# Designing a minibinder for ribosomal protein bS6

How can a small protein cover a surface where greasy side chains lie right beside charges of both signs? Burying the first is usually rewarding, while stripping water from the second has a price. That was the problem posed by the strands and neighboring loops and helices of small ribosomal subunit protein bS6 from Candidatus Karelsulcia muelleri.

The target sequence was: MKYETVLIITPVLSSEKIKLTTLEYINYLIINKANLMFEEHWGVKKLAYPIKKKKYGFYHIFYYSANPKLIYNLDFKLNRDEKIIRFLTVKIGNEAFSYYKSSKKDVF

The starting minibinder, 92 residues long, was: MRSFAEIRERLRREGIDPAELLEAMESFLERLEELPEDGEAPEEAVEAARIGVEFGERLGFIEVVRPDGEMSPEDLFLAFFLFYRAMKRLLQ

All the structures and binding effects we will discuss were computed with a model, and none was measured. Each step was compared with the parent sequence, meaning the best design up to that point.

## The margins of the interface

We begin with L76Y, in the binder's fourth helix, whose predicted effect on binding was favorable. Neither leucine nor tyrosine held a lasting contact with the target. New contacts appeared elsewhere, including a hydrogen bond from binder Ser72 to target Arg86, so the benefit may have been indirect. Tyr76 was carried forward.

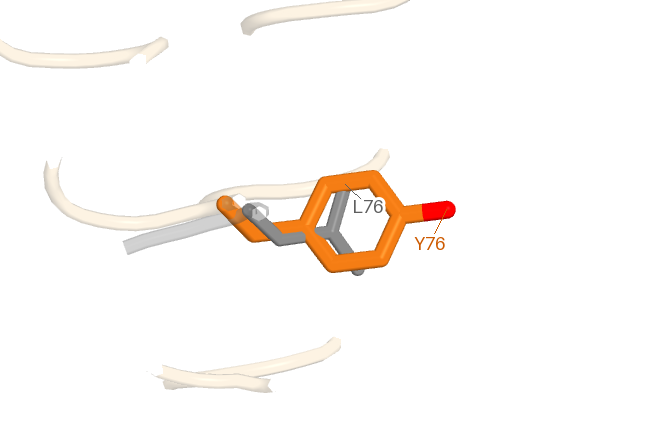
L76Y is shown with the old side chain in gray and the new in orange; target residues, blue in these close-ups, are too distant to appear here. These views use one predicted model apiece and draw its polar contacts as dashes; a bond that most other predictions lack is treated as absent in the text.

Once F61L was in the sequence, predicted affinity was higher. In this binder loop, phenylalanine had only grazed target Lys91, while leucine also brushed Ile92 and Gly93. Farther off, binder Glu74 gained a backbone hydrogen bond with target Tyr49. Perhaps the smaller side chain let the binder settle differently. Leu61 joined the parent sequence.

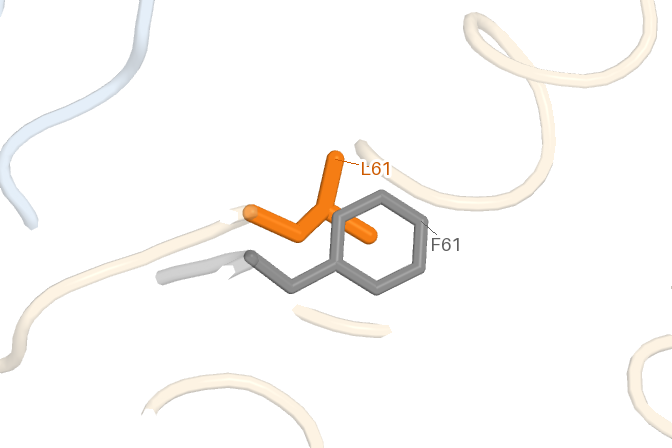
F61L is shown with no target residue near enough to draw.

There was reason to expect that E70R made binding neither stronger nor weaker. This loop position had no persistent target partner with either charge, which probably explains the indifference. Glu70 stayed.

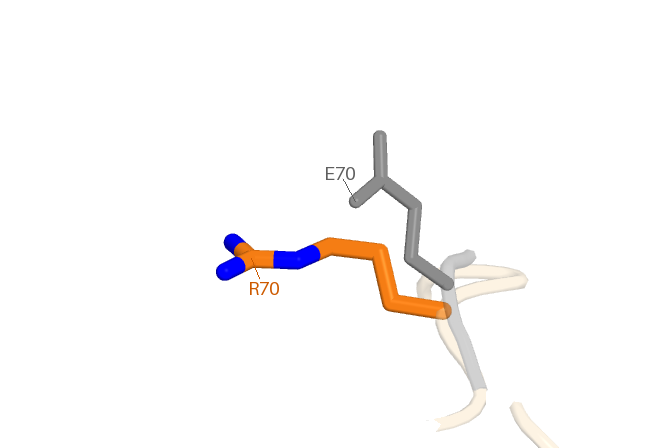
E70R is shown with no target residue in range.

The computed effect of K88D, in the fourth helix, was neutral. Lysine had just reached target Lys101 and Lys104. You might expect an acid to pair with them, but aspartate made no lasting contact, and the change was dropped.

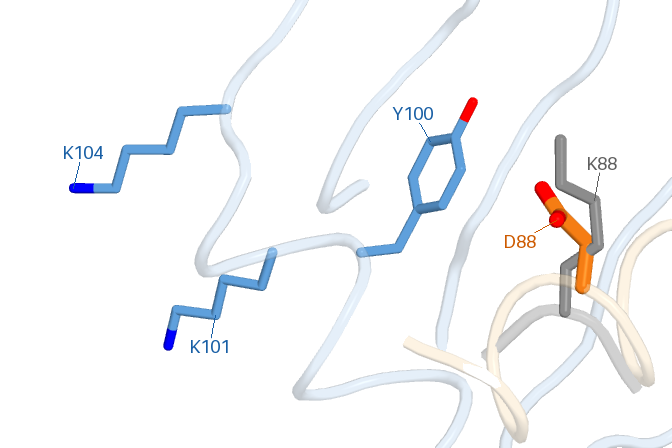
K88D is shown with target Tyr100, Lys101 and Lys104.

## The target's sheet and the adjoining loop

With L82V in the fourth helix, modelled affinity was lower. Leucine had rested against Glu4, Val6 and Val90 in the target's strands, and the shorter valine lost Val6. The likely lesson is that a hydrophobic side chain also needs enough reach. Leu82 was retained.

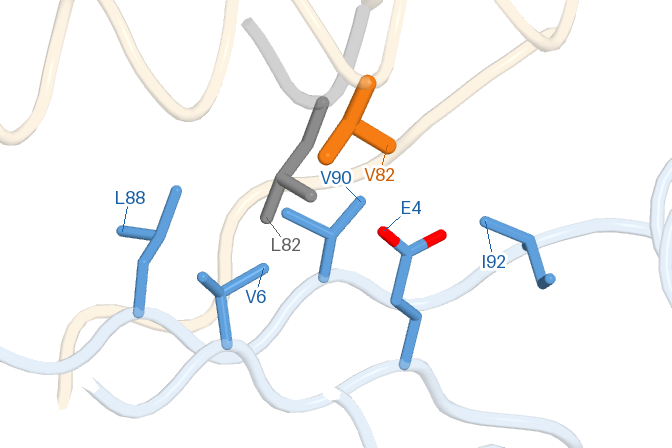
L82V is shown with target Glu4, Val6, Leu88, Val90 and Ile92.

L32F, in the binder's second helix, could be expected to leave binding about as strong as before. Phenylalanine lay against Ala48 in a target loop, which leucine had only skimmed. An alanine offers little surface to bury, so there may have been little to gain. The parent sequence kept leucine.

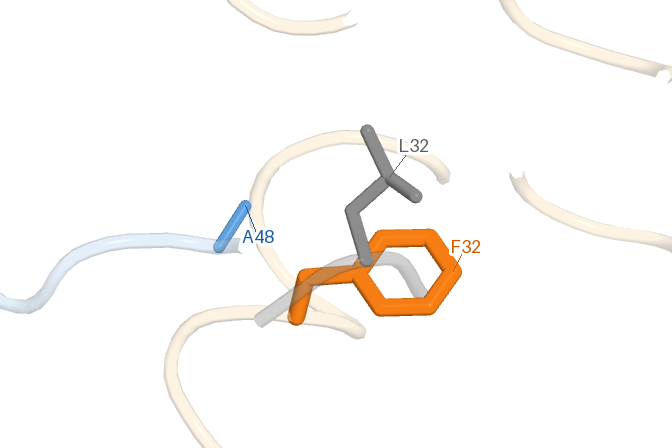
L32F is shown beside target Ala48.

The next step combined E33K, in the second helix, with R85E, in the fourth, and the predicted effect was unfavorable. Binder position 33 made only glancing contacts before and after. Binder Arg85, however, had formed salt bridges with target Glu4 and Glu40, hydrogen-bonded to Tyr63 and leaned on Ile61. Glutamate exchanged all that for contact with target Trp42. Placing an acid near acids was the likelier culprit, though this step could not separate the changes. Neither was kept.

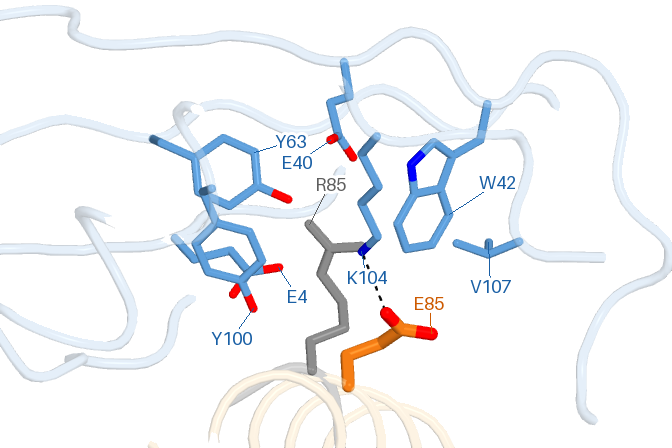
R85E is shown with target residues including Glu4, Glu40, Trp42 and Tyr63.

Once L78E was in the fourth helix, computed affinity was lower. Leucine had covered target Val6, Ile8, Arg86 and Leu88. Glutamate lost Val6 but gained a hydrogen bond to target Tyr59 and a salt bridge to Arg86. Why was that not enough? Binder Glu74 and Asp75 lost their own bridges to that arginine, and putting a charge on a hydrophobic patch probably carried a desolvation cost. Leu78 stayed.

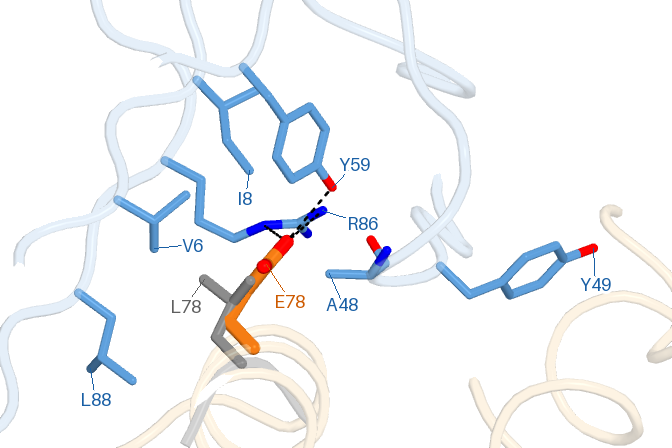
L78E is shown with target residues including Val6, Ile8, Tyr59, Arg86 and Leu88.

There was reason to expect weaker binding from R85A. Alanine scarcely reached target Glu4, and the arginine's salt bridges, hydrogen bond and packing were gone. Since no negative charge had been introduced, this suggested that binder Arg85 contributed in its own right. It was retained.

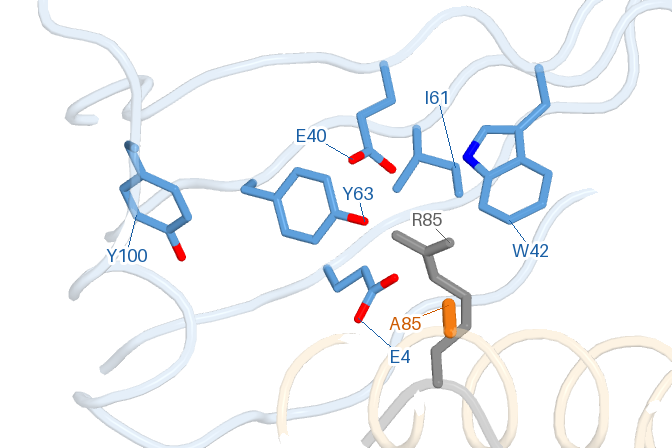
R85A is shown with target residues including Glu4, Glu40, Ile61 and Tyr63.

## Along the target strand from Arg86 to Lys91

Together, E63F in a binder loop and K88M in the fourth helix were neutral for predicted binding. Phenylalanine lost glutamate's packing against target Lys91 but preserved the hydrogen bond between the two backbones, which needs no side-chain atoms. Methionine gave up lysine's faint contacts with target Lys101 and Lys104. Neither change was adopted.

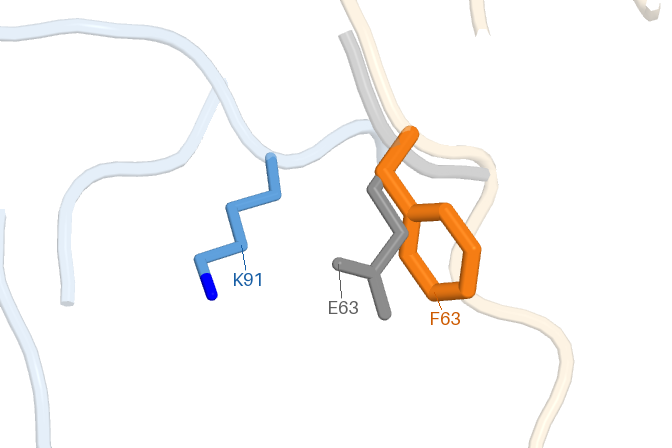
E63F is shown beside target Lys91.

With V64S in the same loop, expected affinity was lower. Valine had lightly touched target Leu88, Thr89 and Val90, and serine lost Leu88. Next door, binder Val65 lost its contact with target Tyr3. Valine favors an extended backbone, so it may have helped hold this stretch against the target strand. Val64 remained.

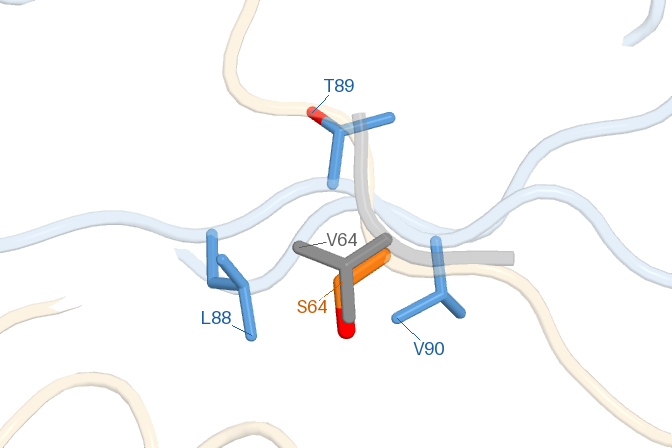
V64S is shown with target Leu88, Thr89 and Val90.

E74Q, in the fourth helix, gave no reason to expect stronger or weaker binding. Glutamine kept the backbone hydrogen bond with target Tyr49 and the packing against Tyr49 and Ile51, but lost contact with Arg86, salt bridge included. That bridge seemed dispensable, perhaps because binder Asp75 could serve the same arginine. The parent sequence was unchanged.

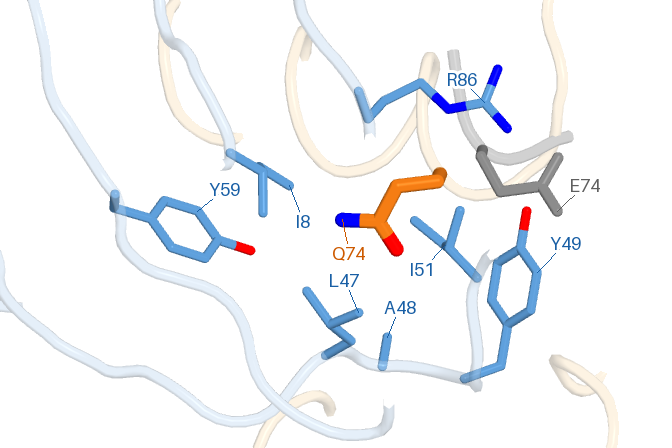
E74Q is shown with target residues including Tyr49, Ile51 and Arg86.

A79G and Y84E came together in the fourth helix, and their predicted effect was favorable. Glycine, like alanine, merely brushed target Leu88. Tyrosine had lain against target Val107, whereas glutamate found no stable partner. Elsewhere, binder Glu33 gained a salt bridge with target Lys45. These contacts did not clearly explain the gain, and neither change can take the credit alone. Both were carried forward.

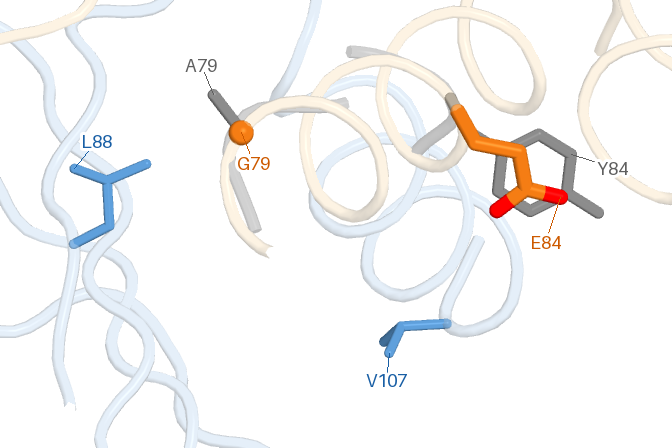
Y84E and A79G are shown with target Leu88 and Val107.

## The binder's loops and fourth helix

Once E40M was in a binder loop, predicted affinity was essentially unchanged. Methionine reached target Tyr49, where glutamate had made no regular contact, while binder Ser72 lost its hydrogen bond to target Arg86. Gain and loss may have cancelled, and the change was set aside.

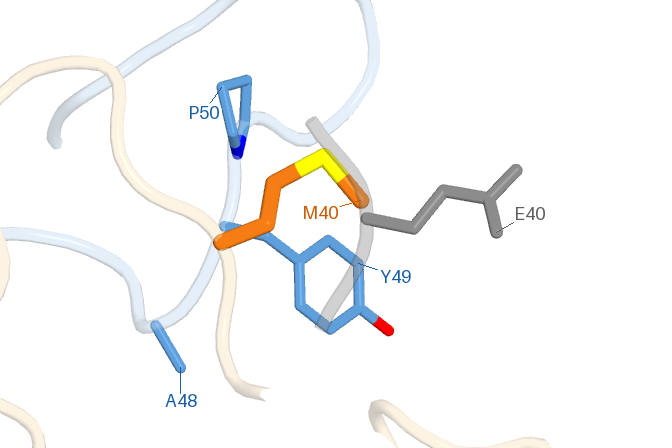
E40M is shown with target Ala48, Tyr49 and Pro50, with the old binder overlaid on the new pose.

There was reason to expect that R66I, another loop change, weakened binding. Arginine had formed a salt bridge with Asp75 on a target helix. Isoleucine nestled against target Ile71, Asp75, Phe87 and Thr89, and added a backbone hydrogen bond with Thr89. Apparently this broader contact did not repay the loss of the acid's charged partner. Arg66 stayed.

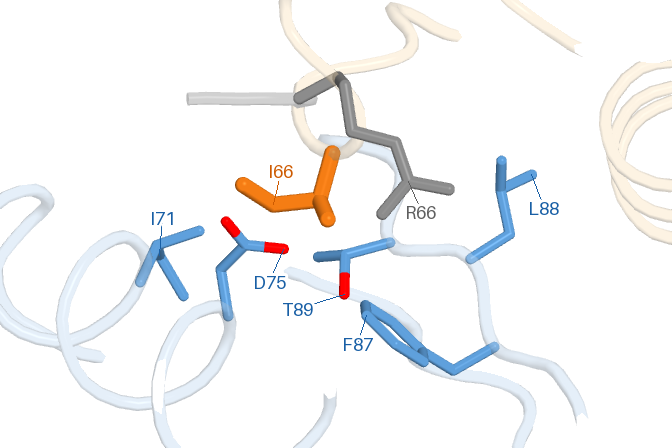
R66I is shown with target Ile71, Asp75, Phe87, Leu88 and Thr89.

The computed effect of G79R, in the fourth helix, was strongly unfavorable. Arginine pressed against target Leu88, which glycine had hardly touched. Meanwhile, binder Met1 lost contact with target Gly93, and binder Ile62 with target Val90. A bulky, charged side chain over a leucine plausibly disturbed the way the binder sat. Gly79 was retained.

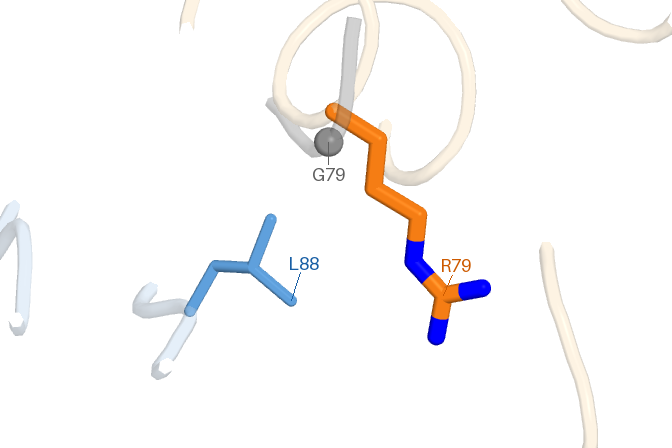
G79R is shown beside target Leu88.

## The interface as a whole

The best design carried F61L, L76Y, A79G and Y84E. Its predicted binding was far better than that of the starting design, and its interface was modelled with confidence.

Its sequence was: MRSFAEIRERLRREGIDPAELLEAMESFLERLEELPEDGEAPEEAVEAARIGVEFGERLGLIEVVRPDGEMSPEDYFLGFFLFERAMKRLLQ

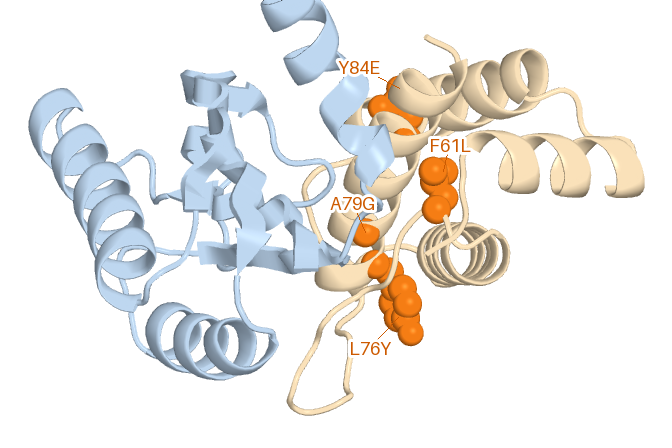
The final complex is shown with the target in pale blue, the binder in pale orange and the side chains that differ from the start as orange spheres.

So what did this target want? At the center, the predictions favored a helix laying sizeable hydrophobic side chains across the sheet. Binder Leu78 and Leu82 covered the patch formed by target Val6, Ile8, Leu88 and Val90. Binder Phe77 and Phe81 extended the contact, though neither was varied.

Around that center, the predictions favored arginines facing the target's acids: binder Arg85 opposite Glu4 and Glu40, and binder Arg66 opposite Asp75. They also preferred valine to serine at binder position 64, between residues whose backbones paired with target Lys91 and Thr89. The retained changes all sat at positions left with little or no direct contact, so the margins deserved attention too.

What the predictions argued against was shortening binder Leu82, putting an acid at position 78, removing either arginine and, above all, replacing the small residue at position 79 with a large, charged one.